Designing a minibinder against an SRPBCC family protein

Our starting design is a 71-residue helical minibinder that lays its second and third helices across the strands and neighbouring loops of the target, an SRPBCC family protein from Actinomycetes. Every structure and binding outcome here is predicted by computation, and none is measured.

Target: MNPDPYPGIHWPPGWGPDRCDSFVNHRRRTSASADTVFARLAAVEEWPKWQRAVDRTEVAEDLAVGSRFVVVSPPHTFDGIVGEFVPPSRFGWAAVGDQLSFYQSWLLLDEPGGGALVIFEEASRGLAALLHATGRAELTRGWLDTLPPEP

Starting design: SRREEIEEAIDEIEEFFDDEEFDDEFPDELFDAAEELEDEFPEELSEEDKNIFYSGVAGLFFDLLDEAEAR

This is the structural model for those sequences.
Amino acid sequence: MNPDPYPGIHWPPGWGPDRCDSFVNHRRRTSASADTVFARLAAVEEWPKWQRAVDRTEVAEDLAVGSRFVVVSPPHTFDGIVGEFVPPSRFGWAAVGDQLSFYQSWLLLDEPGGGALVIFEEASRGLAALLHATGRAELTRGWLDTLPPEP
Amino acid sequence: SRREEIEEAIDEIEEFFDDEEFDDEFPDELFDAAEELEDEFPEELSEEDKNIFYSGVAGLFFDLLDEAEAR
Repeated sequence: MNPDPYPGIHWPPGWGPDRCDSFVNHRRRTSASADTVFARLAAVEEWPKWQRAVDRTEVAEDLAVGSRFVVVSPPHTFDGIVGEFVPPSRFGWAAVGDQLSFYQSWLLLDEPGGGALVIFEEASRGLAALLHATGRAELTRGWLDTLPPEP
Repeated sequence: SRREEIEEAIDEIEEFFDDEEFDDEFPDELFDAAEELEDEFPEELSEEDKNIFYSGVAGLFFDLLDEAEAR
């Protein structure tokens, strides 16, 4: 059972949990700070090293809102675009591929006792989103699986 | 308001691409147009407003590509 969408996550106009073919959310507490998790997300060239679904990326510049990059995640190749970039708390990016497009939004909240709460949400459209929703949920968990555990 | 100006800029981009053929260069063309229009604002956008603008561009990007693929 997926939790309800988190109200603090931002979505592009016309996109979101109510206007997609598949919606996935994951929440995880980690001993890492929001700064540490954000730095990991911003290092798009390193994604293949820790998200097994990503074979490679092509990125030319340091990331900022509006930055463009390519993500190869078989069977898809995505044109990626940063839609939100608010260090250390918010990272959002759009991915467009054949038969699958999504917006993936992260909210990173430092905890008073140390570490952070990581909120991950992804809203997808396209035939692959409709046919492979369960596989997408499992694959997207990989974005969080290698985070350090709770303190 | 600045939000209305941003919405109007997004609409202007959309209208520019209504008549365009979508090809391999379309993603670059869309974001190039967005950057040019960002530079035309009378005052530099705050970081918050840049995030709103580019989130809108990302939403438009999806909508235009979905429409093209449906044809």

On binder helix 2, Asp28, Asp32 and Glu35 form salt bridges with target Arg68, while Phe31 rests against target Arg68 and Ile81. On helix 3, Asn51 hydrogen-bonds to the backbone of target Phe85, and Tyr54 covers target Val65 and Gly66. Binder Phe61 and Leu65 meet target Val96, and Phe62 nestles among target Trp15, Ala94, Ser101, Phe102 and Tyr103. Each step edits the binder and is judged against the incumbent, the best design so far.

Q: What's the predicted binding outcome of Asn51Arg + Leu65Tyr?

A: A reduction. The original residues supply the backbone hydrogen bond to target Phe85 and a contact with target Val96. Both replacements are larger and may fit poorly, but the variant cannot be placed reliably, so neither can be singled out.

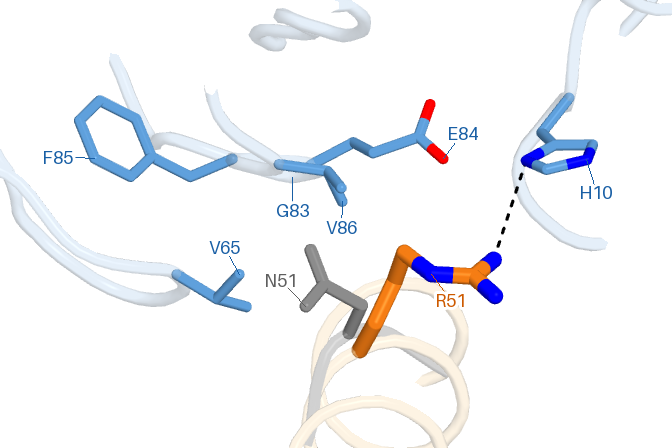
Asn51Arg near target Val65, Glu84 and Phe85, with the old side chain gray, the new one orange and target residues blue. Dashes in these pictures mark polar contacts in a single prediction; some don't hold up in repeat predictions, and the text doesn't count them.

Q: True or false: Phe41Tyr + Tyr54Phe + Asp63Arg is predicted to strengthen binding.

A: False; predicted binding gets weaker. Binder Phe41 lies in a loop with no regular target contact, and Tyr54 loses its hydroxyl. Asp63 grazes target Arg125, so an arginine there might be repelled, though the docking is too uncertain to tell.

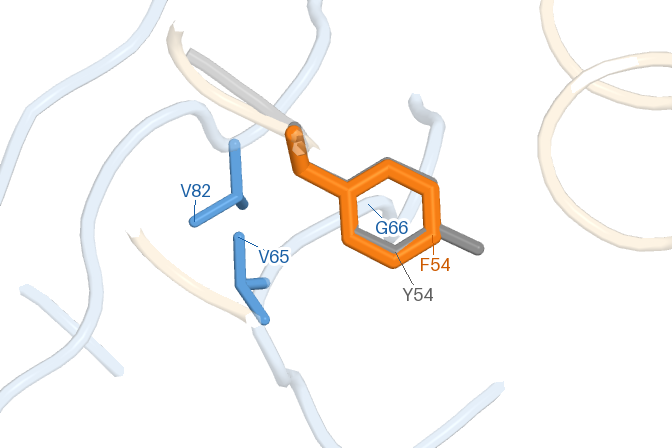
Tyr54Phe beside target Val65, Gly66 and Val82.

Q: Would Glu35Asp + Lys50Arg + Phe62Trp hurt the binder's grip?

A: Yes, it is expected to weaken binding. Aspartate shortens the acid that reaches target Arg68, binder Lys50 only brushes target Val65, and tryptophan may crowd the space Phe62 fills beside target Trp15. These remain guesses, since no dependable arrangement emerges.

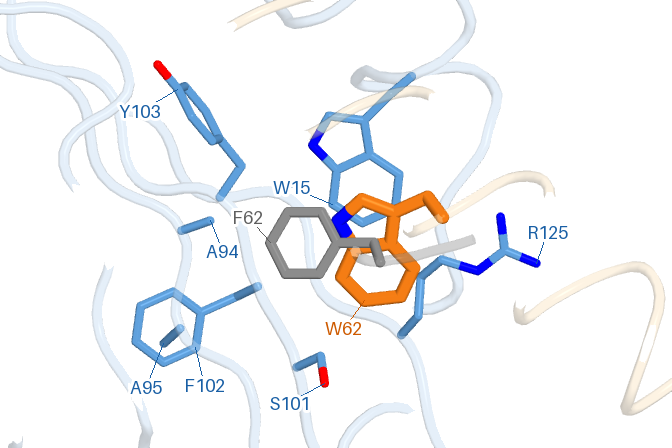
Phe62Trp among target Trp15, Ala94, Ser101, Phe102 and Tyr103.

Q: Is the Tyr54Asp + Ala58Val + Leu65Gln variant a stronger binder?

A: No, it's predicted to be weaker. Polar groups replace the binder's ring over target Val65 and its leucine against target Val96, plausibly giving up hydrophobic contact. Valine enlarges an alanine that skims target Ala94, but with the placement uncertain, its effect is unknown.

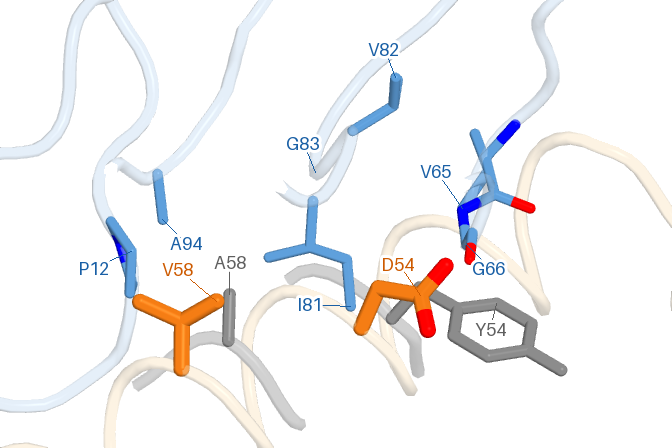
Tyr54Asp + Ala58Val near target Pro12, Val65, Gly66 and Ala94.

Q: What does the prediction make of Tyr54Trp + Ala58Lys?

A: Binding is reduced. Tryptophan needs more room over target Val65 and Gly66, and lysine brings a long, charged chain to the nonpolar spot by target Ala94. Either could disturb helix 3, and the complex is again unresolved. The starting design remains the incumbent.

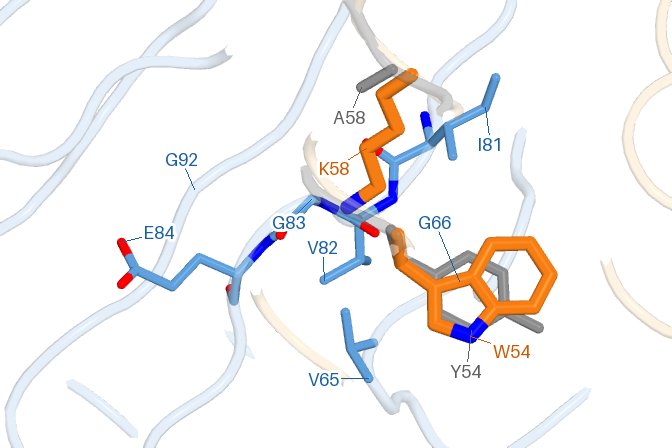
Tyr54Trp + Ala58Lys, laid onto the earlier design's pose, near target Val65, Gly66, Ile81 and Gly83.

Q: True or false: Leu30Phe strengthens modelled binding.

A: True, modelled binding improves, and the edit is carried forward. Neither residue at this helix 2 position makes lasting contact with the target, so the contacts don't explain the gain. Perhaps the ring steadies the binder's own fold.

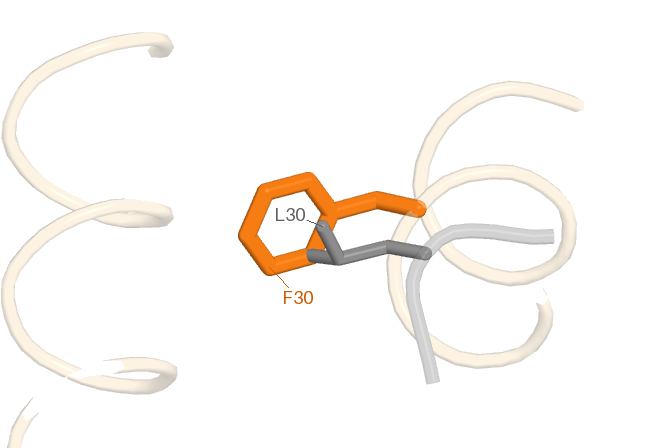
Leu30Phe, with no target residue close enough to be drawn.

Q: Would Phe16Ile + Ala58Val hurt the binder's grip?

A: No, it is predicted to improve it greatly, and both edits join the incumbent. Binder Ala58 only grazes target Pro12 and Ala94, whereas valine presses against target Pro12 and Tyr103, even as binder Phe62 loses touch with that tyrosine. Valine probably fills a small hydrophobic gap. Still, it also appeared in a weaker combination earlier, and position 16 on helix 1, though it does not engage the target, may share the credit.

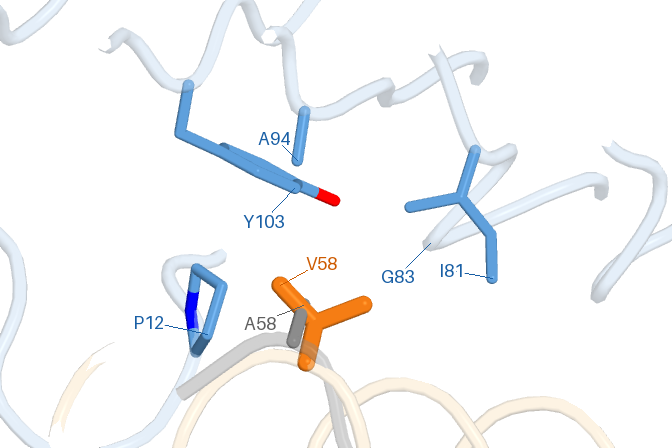
Ala58Val beside target Pro12, Ala94 and Tyr103.

Q: Is the Asn51Tyr + Phe62Ser variant a stronger binder?

A: No, it's computed to be far weaker. Tyrosine touches target Glu84 but gives up target Val65 and the hydrogen bond to Phe85. Serine keeps target Trp15 and hydrogen-bonds to target Arg125, yet abandons target Ala94, Val96 and Ser101. Binder Asp28 also loses its salt bridge. One new polar bond seems poor payment for a well-seated ring.

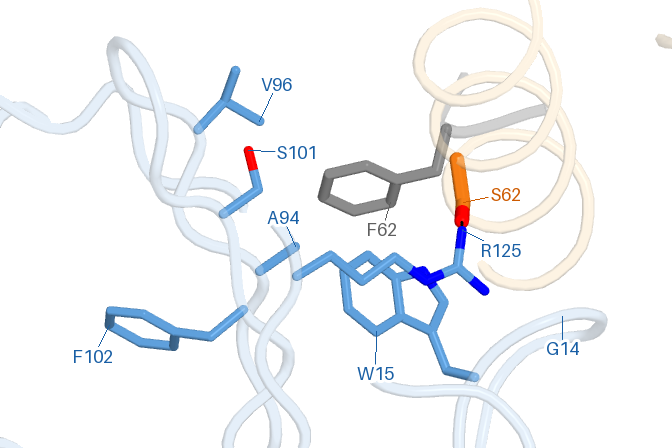
Phe62Ser near target Trp15, Ala94, Ser101 and Arg125.

Q: What's the expected binding outcome of Pro27Arg + Glu35Arg + Asp66Pro?

A: No meaningful shift, so the incumbent stays. Binder Arg27 gains a salt bridge with target Asp79 and leans on target Val96, a firmer engagement than proline's. Binder Arg35 trades the bridge with target Arg68 for a hydrogen bond to the backbone of target Gly66, while Pro66 forfeits the bridge with target Arg125. Gains and losses may simply cancel.

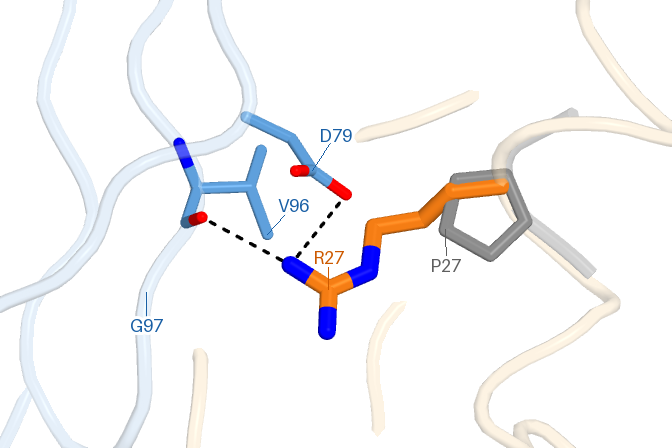
Pro27Arg beside target Asp79 and Val96.

Q: True or false: Ile13Leu + Glu35Trp + Phe61Leu is predicted to strengthen binding.

A: True, predicted binding improves, and all three edits are kept. Binder Trp35 gives up the salt bridge but lies against target Arg68 and hydrogen-bonds to the backbone of target Gly66. An indole suits both jobs, with a flat face and a hydrogen-bond donor. Binder Leu61 retains target Val96, Pro27 now settles against target Asp79 and Val96, and position 13 stays off the interface. No edit can be credited alone.

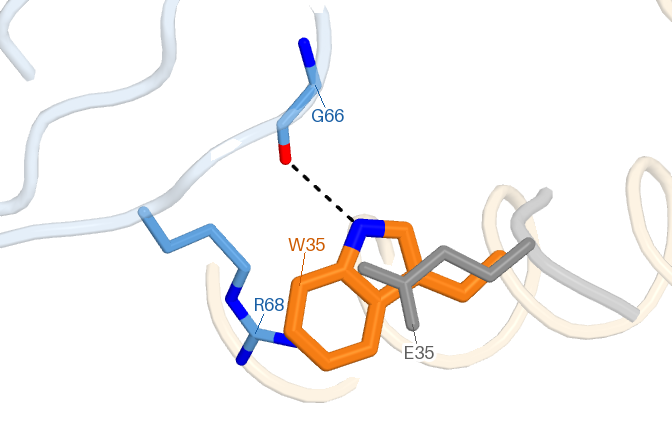
Glu35Trp beside target Gly66 and Arg68.

Q: Would Asp32Arg + Gly59Arg hurt the binder's grip?

A: Yes, it would sharply weaken modelled binding. Reversing the charge at binder position 32 removes a salt bridge with target Arg68. Binder Gly59 lightly meets target Pro12 and Pro13; arginine rests on Pro13, while binder Phe62 loses target Ser101, Phe102 and Arg125. The added bulk may be nudging helix 3 aside.

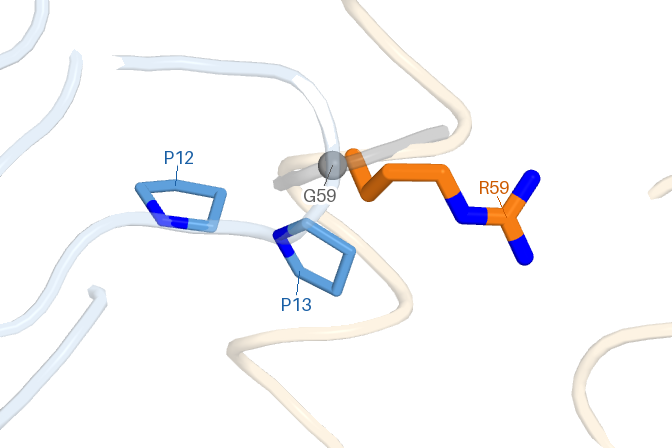
Gly59Arg beside target Pro12 and Pro13.

Q: Is the Pro27Asp + Asp28Ala + Ser55Thr variant a stronger binder?

A: No, it's predicted to be much weaker. Binder Asp27 replaces proline's snug contacts with a negative charge next to target Asp79, and Ala28 loses the salt bridge and backbone hydrogen bond to target Arg68. Threonine improves on serine's faint contacts, meeting target Pro12 and hydrogen-bonding to the backbone of target Gly83. That apparently cannot compensate, and binder Leu61 and Phe62 shed contacts too.

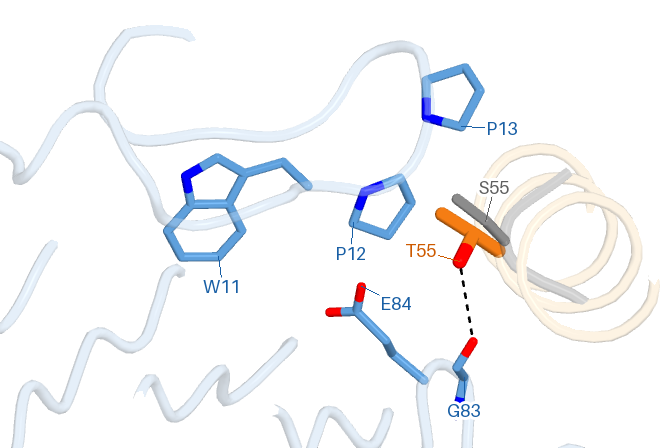
Ser55Thr near target Pro12, Gly83 and Glu84.

Q: What's the predicted binding outcome of Asn51Gln + Asp66Asn?

A: A reduction. Glutamine preserves the contact with target Val65 and the hydrogen bond to target Phe85. Binder Asn66 still touches target Arg125 but cannot form a salt bridge, and the bridge from binder Asp63 to target Arg19 also disappears. Lost charge pairing is the likelier cause.

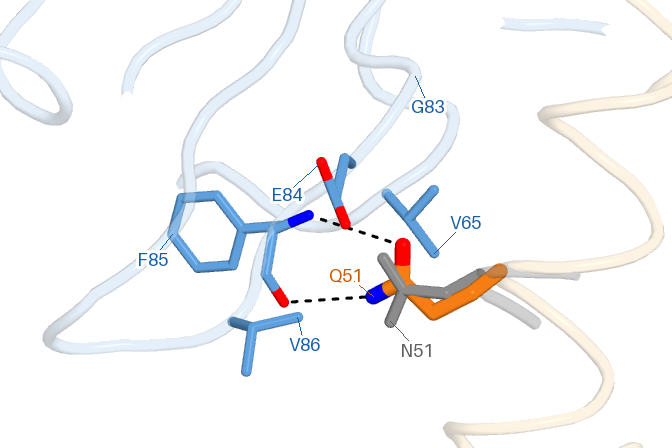
Asn51Gln near target Val65, Glu84 and Phe85.

Q: True or false: Asp28Lys + Asp32Tyr + Ser55Phe strengthens computed binding.

A: False; computed binding gets weaker. Binder Phe55 spreads across target His10, Trp11, Pro12, Glu84 and Tyr103, where serine hardly engages. But both salt bridges to target Arg68 go: Lys28 merely lies beside it, and Tyr32 makes no lasting contact. The extra surface seems not to offset losing the acids.

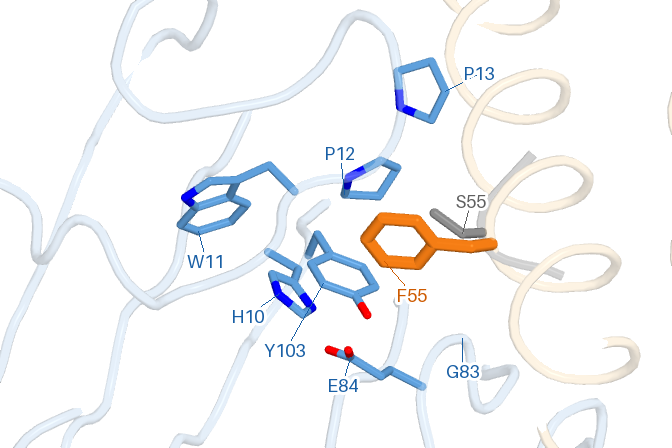
Ser55Phe among target His10, Trp11, Pro12, Glu84 and Tyr103.

Q: Would Leu61Tyr hurt the binder's grip?

A: Yes, it is expected to weaken binding. Tyrosine still meets target Val96, but binder Pro27 comes away from target Asp79 and Val96. Earlier incumbents accommodated phenylalanine here, also without those proline contacts, so a ring may keep helix 2 from settling, and the hydroxyl may add a cost.

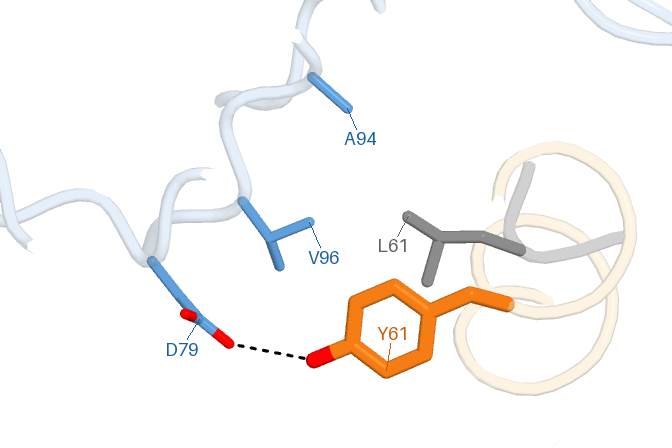
Leu61Tyr near target Asp79, Ala94 and Val96.

Q: Is the Phe31Tyr variant a stronger binder?

A: No, it's predicted to be weaker. The ring still lies against target Arg68 and Ile81, but binder Asp32 loses its salt bridge and Pro27 loses its hold on target Asp79 and Val96. The added hydroxyl presumably shifts this stretch of helix 2.

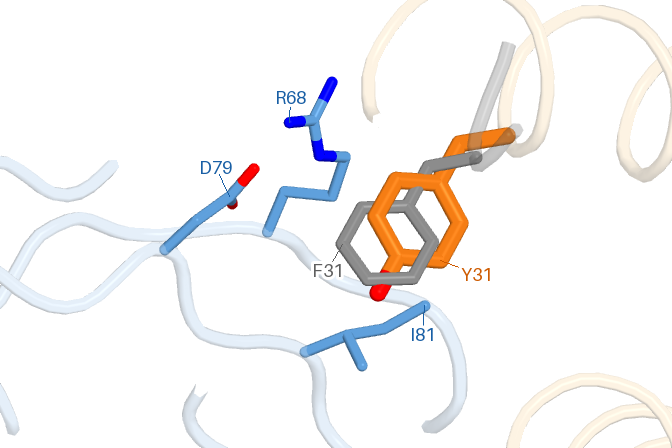
Phe31Tyr beside target Arg68, Asp79 and Ile81.

Q: What's the modelled binding outcome of Leu61Gln + Phe62His?

A: A large reduction. Glutamine only skims target Val96, where leucine sits firmly. Histidine keeps target Trp15 and Arg125 and hydrogen-bonds to the backbone of target Gly14, but leaves target Ala94, Ser101, Phe102 and Tyr103. As with serine at position 62, polar side chains seem ill suited to this largely hydrophobic patch.

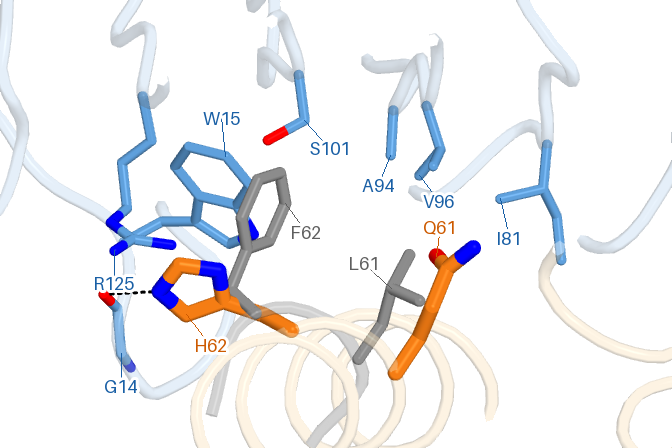
Leu61Gln + Phe62His near target Gly14, Trp15, Ala94, Val96 and Arg125.

Q: True or false: Phe31Leu + Ser55Val + Asp66Tyr is predicted to strengthen binding.

A: False; predicted binding gets far weaker. Leucine keeps target Arg68 and Ile81, and valine gains firmer contact with target Pro12. Tyrosine, however, only leans on target Arg125 where aspartate forms a salt bridge, and binder Pro27 loses its contacts. The lost bridge and the smaller side chain at position 31 could both contribute.

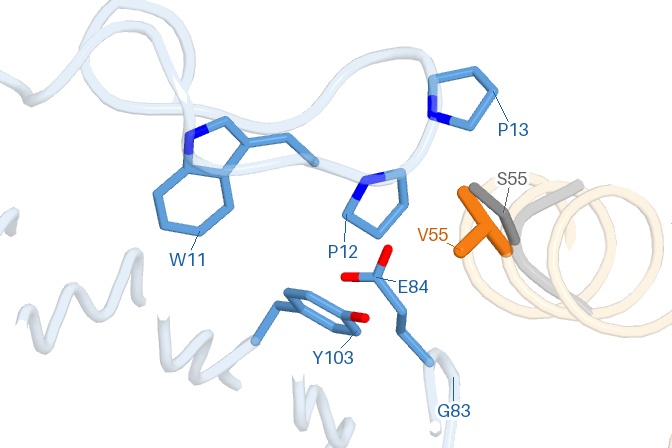
Ser55Val near target Trp11, Pro12, Gly83 and Tyr103.

The best design overall carries Ile13Leu + Phe16Ile + Leu30Phe + Glu35Trp + Ala58Val + Phe61Leu. It is predicted to bind far better than the start, with a confidently modelled interface.

Final design: SRREEIEEAIDELEEIFDDEEFDDEFPDEFFDAAWELEDEFPEELSEEDKNIFYSGVVGLLFDLLDEAEAR

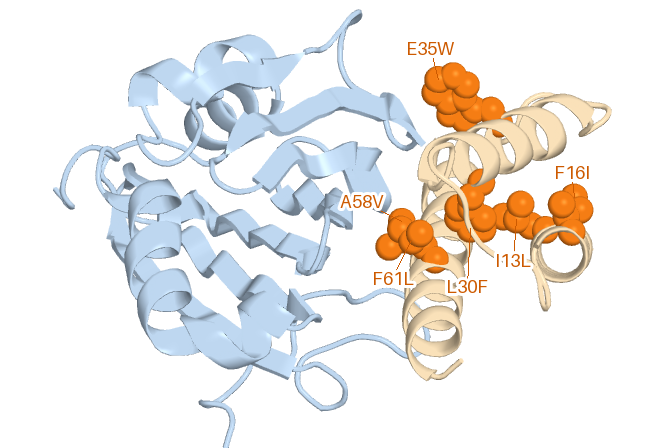
The whole final complex, with the target pale blue, the binder pale orange and side chains that differ from the start as orange spheres.

So what does this target want? The predictions favor a hydrophobic centre on binder helix 3: valine at 58 against target Pro12, Ala94 and Tyr103, leucine at 61 on target Val96, and phenylalanine at 62 beside target Trp15. Binder Tyr54 covers target Val65, Gly66 and Ile81, and an amide at 51 reaches the backbone of target Phe85.

Around that centre, they favor acids facing the target's arginines: binder Asp28 and Asp32 for Arg68, Asp63 for Arg19, and Asp66 and Glu69 for Arg125. Binder Phe31 and Trp35 add flat rings against target Arg68, and phenylalanine at 30 helps without engaging the target.

They disfavor tyrosine at binder positions 31 and 61, each tested alone. Less certainly, because the edits came in groups, they disfavor polar residues at 62, long charged chains at 58 or 59, an acid at 27, and removing the acids at 28 and 32. New contacts at 55 never make up for the changes that accompany them, so the predictions favor keeping the hydrophobic centre and its flanking salt bridges intact before adding surface.